Nanobody designs against a bacterial enoyl-CoA hydratase

Target, enoyl-CoA hydratase: MSGPVRIDRRGDVVVWTLDNPATRNAISDPETITALEDAIAEADHDLGVRVAILTAAGPAFSSGGNIKDMRDRTGMFGGSPAELYRNYRHGIQRIPKALYYCEVPTIAAVNGPAVGAGCDVAMMCDIRIASTTATFAESFVRVGIVPGDGGAWLLSRAIGPARAAEMAYTGEPVDAATALEWGLISAVVEPELLLESAHTLATRIARQPPHALRMTKRLLRSAENHSLDGILDLSAAMQAAAHHTADHAEAVAAMLSRREPRFTGT

Starting nanobody: QVQLAESGGGLVQPGGSLRLSCSASGGTFRLVSMGWYRQAPGKQRELVASILNSKRGTTNYADSVKGRFTISRDNVEKRVYLEMNNLKPEDTAVYYCNARHRAEQYWGQGTQVTVSS

Structure prediction before any mutation:
């Protein structure tokens, strides 16, 4: 039995593939939540992983929460309001936290519809590229609930408050061309080219030294919650550490010799 | 219903050039992309080139045609063009105009391109 998240390693790049076709890659069940959180933690703790790609099998990226479980009040959607609150905090919300705080640069390769929590998960990655078949929907209001998995926080940061409100209030899907124009994604390709394009971008990132990549991601994420002076102070401390890595010395030597550097993570 | 009309196919010698044109009409929804696929006898239809319906007009090309083919569009007339240069015998195929609305694809009737001496 294959698990709901496939993990494939190609050198310095790991690929996480959501693979639950019966639910169009819903992510509200405990097995999927744990599998994805564990995959992210494994990559986070492995300095040999320089980039992660999150994608999905089949025609959809993710349907988000399981609608049948909502209808039947089963799984995470069962119980009292107090139990629901805890099921969110200790269940599905583990995914956006794990993606957001992961030190490894992450690319969402969005192969089809990303709906509700599925849209939020795509937004929690650092970079998003999409197939022409992709759509993005903050569809929570269409089922009478709210953006629960990070969208309320990240959507306006990605596309500005007016576009975020339009998406969140209508719940309507945004196609890949509009998503590109709004800055929600950085590239659109035909479906046949999506994984190759994701790997090409990942390779460009993976050429860089892993400590510097991970510190750079941490700075970019931290800046969302710090003053300019605070982030400059943090960056100065990180620079002091970075200047004393073997990879920094290798990068400078390679640049001066006009050769390709070989980074070791030290 | 979206309707696509191709033109510009034909017979050309190796090293020659052709320009395909495709116009889209009908339909009440936004097309995300337009482009061309081709199908040689006994083979599956494969992507040749596409262009996104966005201000940047991002293009995609199959590796086999990069540097030789150029896709462009006229947004006012909903028309796309494929400039095919330095044609090779392996480019021989029926070329189909394609348009996409999310997961839905629309196809033209196809135009034959034959590269032979």
């Amino acid at each position: 039995m294959s698990g709901p998240v496939r993990i494939d390693r190609r050198g310095d790049v790991v690929v996480w593939t959501l693979d639950n076709p019966a639910t169009r890659n819903a992510i509200s069940d405990p097995e999927t939540i744990t599998a994805l959180e564990d995959a992210i933690a494994e990559a986070d703790h492995d300095l040999g992983v320089r980039v992660a790609i999150l994608t999905a099998a089949g025609p959809a990226f993710s349907s988000g929460g399981n609608i049948k479980d909502m209808r039947d009040r089963t799984g995470m959607f069962g119980g009292s309001p107090a139990e629901l609150y805890r099921n969110y905090r200790h269940g599905i919300q583990r995914i956006p936290k794990a993606l957001y705080y992961c030190e490894v640069p992450t690319i969402a390769a969005v192969n089809g519809p990303a709906v509700g929590a599925g849209c939020d998960v795509a937004m929690m990655c650092d970079i998003r590229i999409a197939s022409t078949t992709a759509t993005f929907a903050e569809s929570f209001v269409r089922v009478g609930i709210v953006p629960g998995d990070g969208g309320a926080w990240l959507l306006s940061r990605a596309i500005g408050p007016a576009r975020a409100a339009e998406m969140a209030y209508t719940g309507e899907p945004v196609d890949a061309a509009t998503a590109l124009e709004w800055g929600l994604i950085s590239a659109v390709v035909e479906p046949e080219l999506l994984l190759e394009s994701a790997h090409t971008l990942a390779t460009r990132i993976a050429r860089q030294p892993p400590h510097a990549l991970r510190m750079t991601k941490r700075l970019l994420r931290s800046a969302e919650n710090h003053s300019l002076d605070g982030i400059l102070d943090l960056s100065a401390a990180m620079q002091a550490a970075a200047h004393h890595t073997a990879d920094h010395a290798e990068a400078v030597a390679a640049m001066l010799s006009r050769r390709e550097p070989r980074f070791t993570g030290t | 219903q979206v309707q696509l009309a191709e033109s510009g196919g034909g017979l050309v010698q190796p090293g020659g050039s052709l320009r395909l044109s495709c116009s889209a009409s009908g339909g009440t929804f936004r097309l995300v992309s337009m482009g061309w696929y081709r199908q040689a006898p006994g083979k599956q239809r494969e992507l040749v080139a596409s262009i996104l319906n966005s201000k940047r007009g991002t293009t995609n090309y199959a590796d086999s045609v990069k540097g030789r083919f150029t896709i462009s569009r006229d947004n006012v007339e909903k028309r796309v063009y494929l400039e095919m240069n330095n044609l090779k015998p392996e480019d021989t195929a029926v070329y189909y105009c394609n348009a996409r609305h999310r997961a839905e694809q629309y196809w033209g009737q196809g135009t034959q391109v034959t590269v032979s001496s």

All structures here were computed, and every gain or loss in binding is a model's prediction, with nothing measured. Residues are numbered sequentially along each chain, not by an antibody scheme.

The site was an acidic patch spanning the target's loop residues Thr132, Thr133, Thr135, Asp175 and Glu190, strand residues Val188 and Val189, and helical residues around Ala177 and Glu192. In the starting design, the binder's Ser33 (CDR1) and Ser50 (CDR2) hydrogen-bonded to the target's Glu190, and its Arg100 (CDR3) formed a salt bridge with it. The binder's framework also took part, through Tyr37, Leu47 and Asn60.

Design 1. Valine 32 to asparagine, arginine 100 to phenylalanine and alanine 103 to tyrosine together reduced predicted binding sharply. Val32, in CDR1, had rested on the target's Thr132 and Asp175, while Ala103, in CDR3, only grazed Thr133. Arg100 had hydrogen-bonded to Thr132 and paired with Glu190, neither of which a phenyl ring can do. That loss was a plausible cause, but the changes were not separated, and the model could not place the variant reliably.

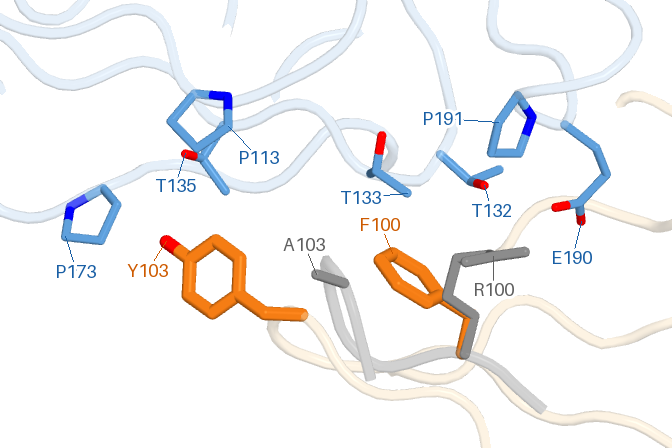
Arginine 100 to phenylalanine and alanine 103 to tyrosine, overlaid on the earlier pose near the target's Thr132, Thr133 and Glu190, with old side chains gray, new ones orange and target residues blue. Each close-up shows one of several predicted models, with close polar atoms joined by dashes; the text counts only contacts that most of the models share.

Design 2. Changing leucine 52 to tryptophan was predicted to weaken binding greatly. This CDR2 leucine had lain against the target's Ala177 and Val188, a small hydrophobic surface. With tryptophan, no dependable binding arrangement emerged, suggesting that the broad, rigid indole did not fit there.

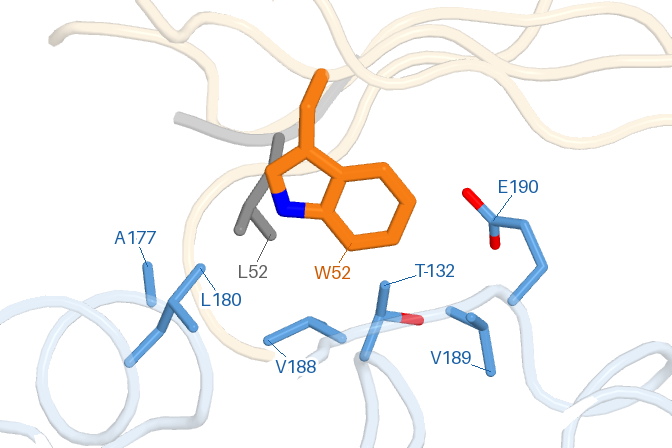
Leucine 52 to tryptophan, with the target's Ala177, Leu180 and Val188.

Design 3. With alanine 103 changed to glutamate, predicted binding was essentially unchanged. Where alanine had brushed the target's Thr133, glutamate reached Arg24 for a salt bridge and leaned on Pro113. An exposed ion pair may barely repay the cost of shedding water, which could explain the lack of gain. The starting design remained the best so far.

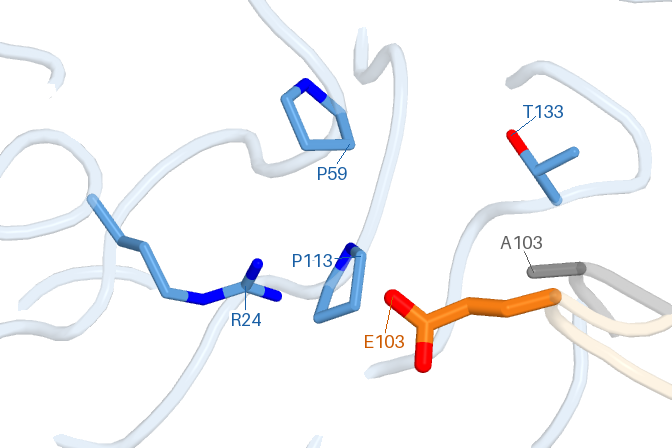
Alanine 103 to glutamate, with the target's Arg24, Pro113 and Thr133.

Design 4. Lysine 55 to arginine, in CDR2, left predicted affinity about the same. Both residues made only glancing contact with the target's Glu181, so the swap preserved the charge without adding a firm interaction. Lysine stayed.

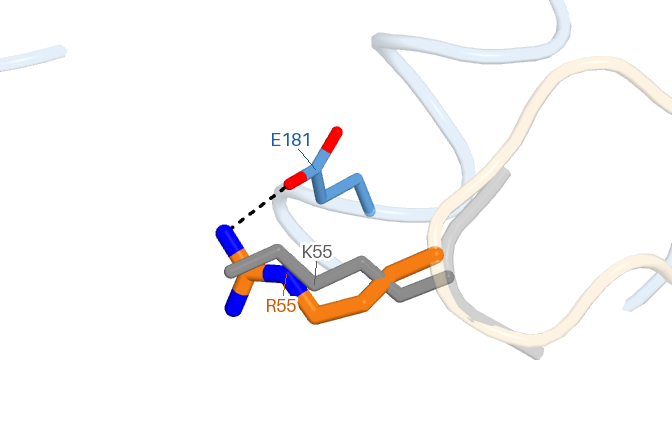
Lysine 55 to arginine, beside the target's Glu181.

Design 5. Leucine 52 to tyrosine with arginine 56 to methionine, both in CDR2, made the nanobody far less likely to bind, by the model. Its position on the target became uncertain. Arg56 had had no lasting target contact, whereas Leu52 had sat on Val188 and Ala177. Given design 2, the aromatic ring was the likelier culprit, though methionine was not tested alone.

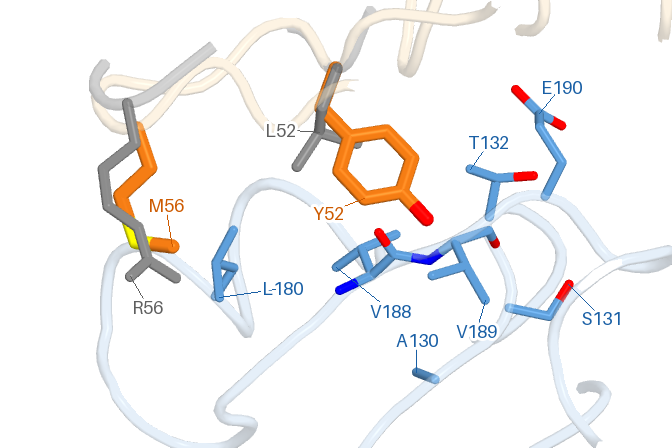
Leucine 52 to tyrosine and arginine 56 to methionine, overlaid on the earlier pose near the target's Leu180, Val188 and Val189.

Design 6. The combination of serine 33 to glycine, leucine 52 to tryptophan and arginine 102 to lysine was computed to be highly unfavorable. Glycine removed the hydroxyl that had bonded to the target's Glu190, and lysine replaced a CDR3 arginine lying on Thr135 and Pro173. No trustworthy complex was obtained. Since tryptophan had been similarly damaging alone, this said little about the other two changes.

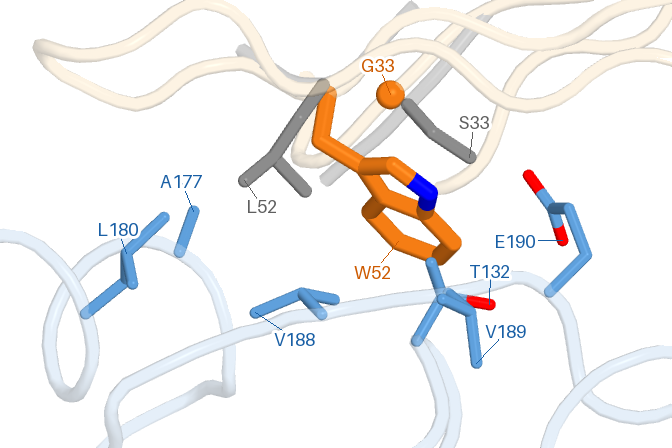
Leucine 52 to tryptophan and serine 33 to glycine, overlaid on the earlier pose near the target's Ala177, Val188 and Glu190.

Design 7. Predicted affinity decreased steeply when serine 50 was changed to asparagine. Serine had sat against the target's Glu190 and hydrogen-bonded to it; with asparagine, the model settled on no clear binding mode. An amide can also donate hydrogen bonds, so polarity alone was evidently insufficient. The position probably required the short reach of serine's hydroxyl.

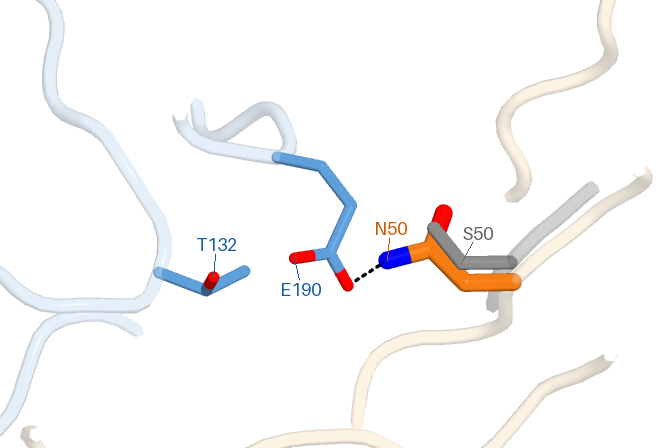
Serine 50 to asparagine, with the target's Thr132 and Glu190.

Design 8. Arginine 30 to serine together with lysine 55 to tyrosine was predicted to weaken binding. Arg30, in CDR1, had formed a hydrogen bond with the target's Thr178 and a salt bridge with Glu181, while serine kept no regular contact. Tyr55 gained a backbone hydrogen bond to Glu181. Removing two positive charges beside an acidic surface may have outweighed that gain, but neither change could be blamed individually.

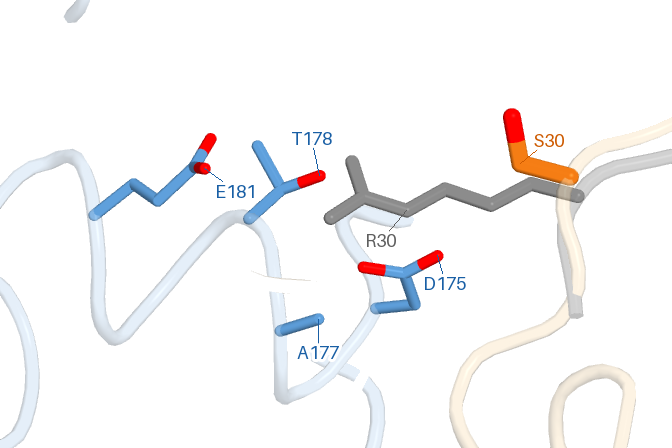
Arginine 30 to serine, with the target's Asp175, Thr178 and Glu181.

Design 9. With phenylalanine 29 to serine and serine 54 to threonine, predicted binding improved. Position 29, in CDR1, had no consistent target contact before or after. In CDR2, Ser54 had only skimmed the target's Leu180 and Glu181, whereas threonine, with its extra methyl group, nestled against Ala177 and Glu181. Meanwhile the binder's Leu52 lost touch with Ala177, and Arg30 lost its bonds to Thr178 and Glu181, which were therefore apparently dispensable. The contacts did not settle which change helped. Both were carried forward in the new best design so far.

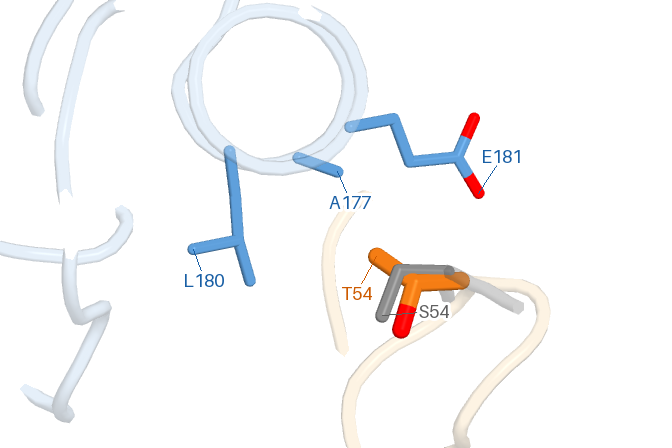
Serine 54 to threonine, with the target's Ala177, Leu180 and Glu181.

Design 10. Leucine 52 to isoleucine, arginine 100 to lysine and arginine 102 to proline jointly increased predicted affinity. Isoleucine kept the contact with the target's Val188. Lysine retained the Glu190 salt bridge and the packing on Pro191 but gave up Thr132 and Thr133, and proline stayed on Thr135 while losing Pro173. These thinner contacts did not explain the gain, although proline may have stiffened CDR3 or branched isoleucine steadied CDR2. This became the best design so far, with all three changes kept.

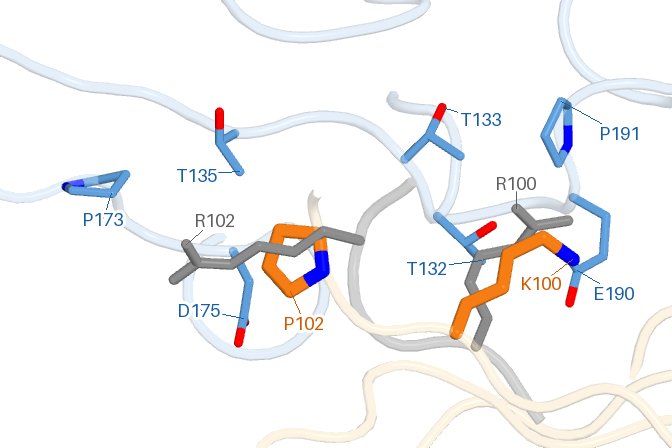
Arginine 100 to lysine and arginine 102 to proline, with the target's Thr132, Thr135, Pro173 and Glu190.

Design 11. Changing isoleucine 52 to phenylalanine caused a large decrease in predicted affinity. Isoleucine had fitted against the target's Val188, but the phenylalanine variant could not be docked with any certainty. Phenylalanine has no polar group, so bulk and shape best explained why every aromatic tried here fared poorly.

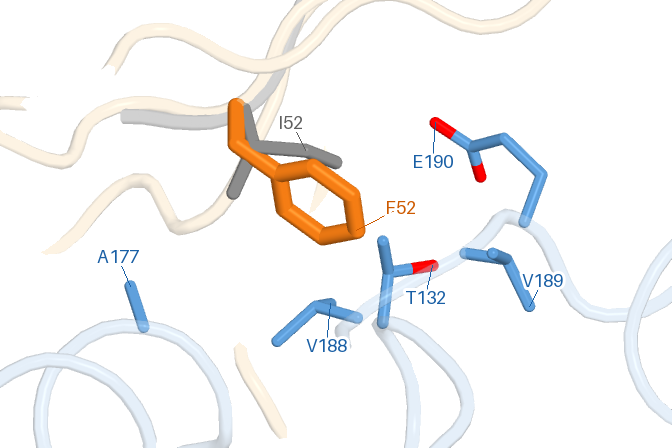
Isoleucine 52 to phenylalanine, overlaid on the earlier pose near the target's Ala177, Val188 and Val189.

Design 12. Returning threonine 54 to serine made no appreciable difference to predicted binding. Serine still lay against the target's Glu181 but no longer against Ala177. The methyl group thus seemed to matter little in this setting, cautioning against crediting it for design 9. Threonine was retained.

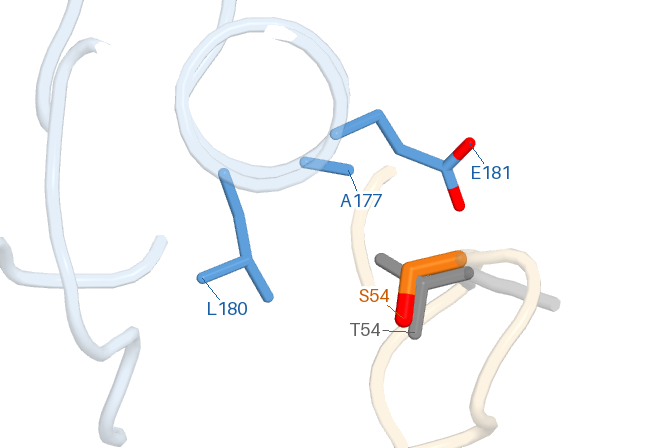
Threonine 54 to serine, with the target's Ala177, Leu180 and Glu181.

Design 13. Serine 33 to leucine plus serine 50 to methionine was computed to be very unfavorable. Both serines had donated hydrogen bonds to the target's Glu190, and without them the modelled complex was unreliable. Larger, nonpolar side chains would probably crowd the carboxylate while depriving it of partners.

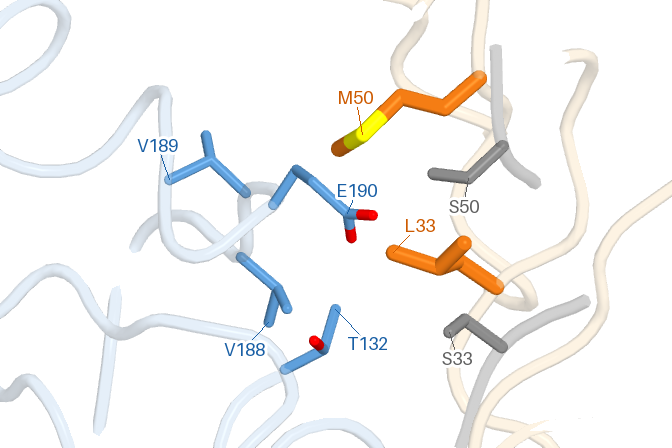
Serine 50 to methionine and serine 33 to leucine, with the target's Thr132, Val188 and Glu190.

Design 14. After arginine 30 to valine and serine 50 to lysine, the nanobody was much less likely to bind, by the model, and lacked a well-defined placement. Arg30 had by then only brushed the target's Asp175, so suspicion fell on losing Ser50's hydrogen bond to Glu190. Lysine offered a complementary charge but, like asparagine and methionine, was probably too large.

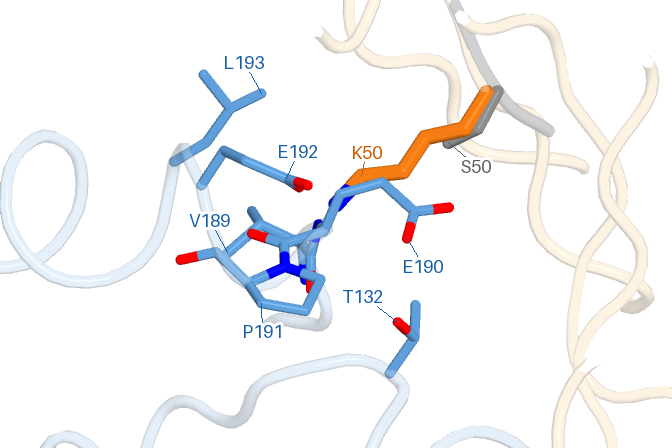
Serine 50 to lysine, overlaid on the earlier pose near the target's Val189, Glu190 and Pro191.

Design 15. Changing lysine 100 back to arginine was predicted to strengthen binding, and the change was kept. Both residues paired with the target's Glu190 and lay on Pro191, but arginine also restored the hydrogen bond to Thr132 and the packing on Thr132 and Thr133. Its broad guanidinium group could apparently serve several neighbors at once. This suggested that design 10 had gained from Ile52, Pro102 or both, despite its lysine.

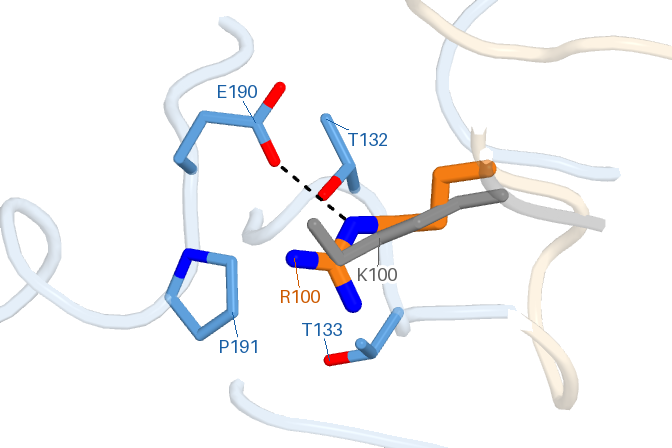
Lysine 100 to arginine, with the target's Thr132, Thr133, Glu190 and Pro191.

Design 15 was the best overall, with a confidently modelled interface and predicted binding far better than at the start. It differed from the starting nanobody in carrying Ser29, Ile52, Thr54 and Pro102.

Final nanobody: QVQLAESGGGLVQPGGSLRLSCSASGGTSRLVSMGWYRQAPGKQRELVASIINTKRGTTNYADSVKGRFTISRDNVEKRVYLEMNNLKPEDTAVYYCNARHPAEQYWGQGTQVTVSS

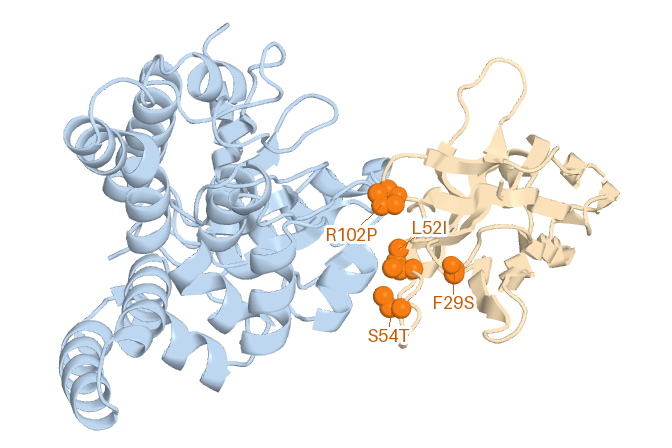
The whole final complex, with the target pale blue, the binder pale orange and side chains that differ from the start as orange spheres.

For this target, the predictions favored a close-fitting polar network around its Glu190: serine at binder position 50, arginine at 100 and probably serine at 33, which was never changed alone. Against the target's Val188 and Ala177, they favored an aliphatic side chain at 52, either isoleucine or leucine. Ser29 and Pro102 came with predicted gains, but neither was isolated. Positions 54, 55 and 103 tolerated the single changes tried.

The binder's Val32 also lay on the target's Thr132 and Asp175, while framework residues Tyr37, Leu47 and Asn60 covered the stretch from Val189 to Leu193. Those framework contacts went untested, as did the potentially repulsive approach of the binder's Asp63 to the target's Glu196. Above all, the predictions argued against aromatic rings at 52, larger side chains at 50, and stripping the target's Glu190 of its hydrogen-bonding and charged partners.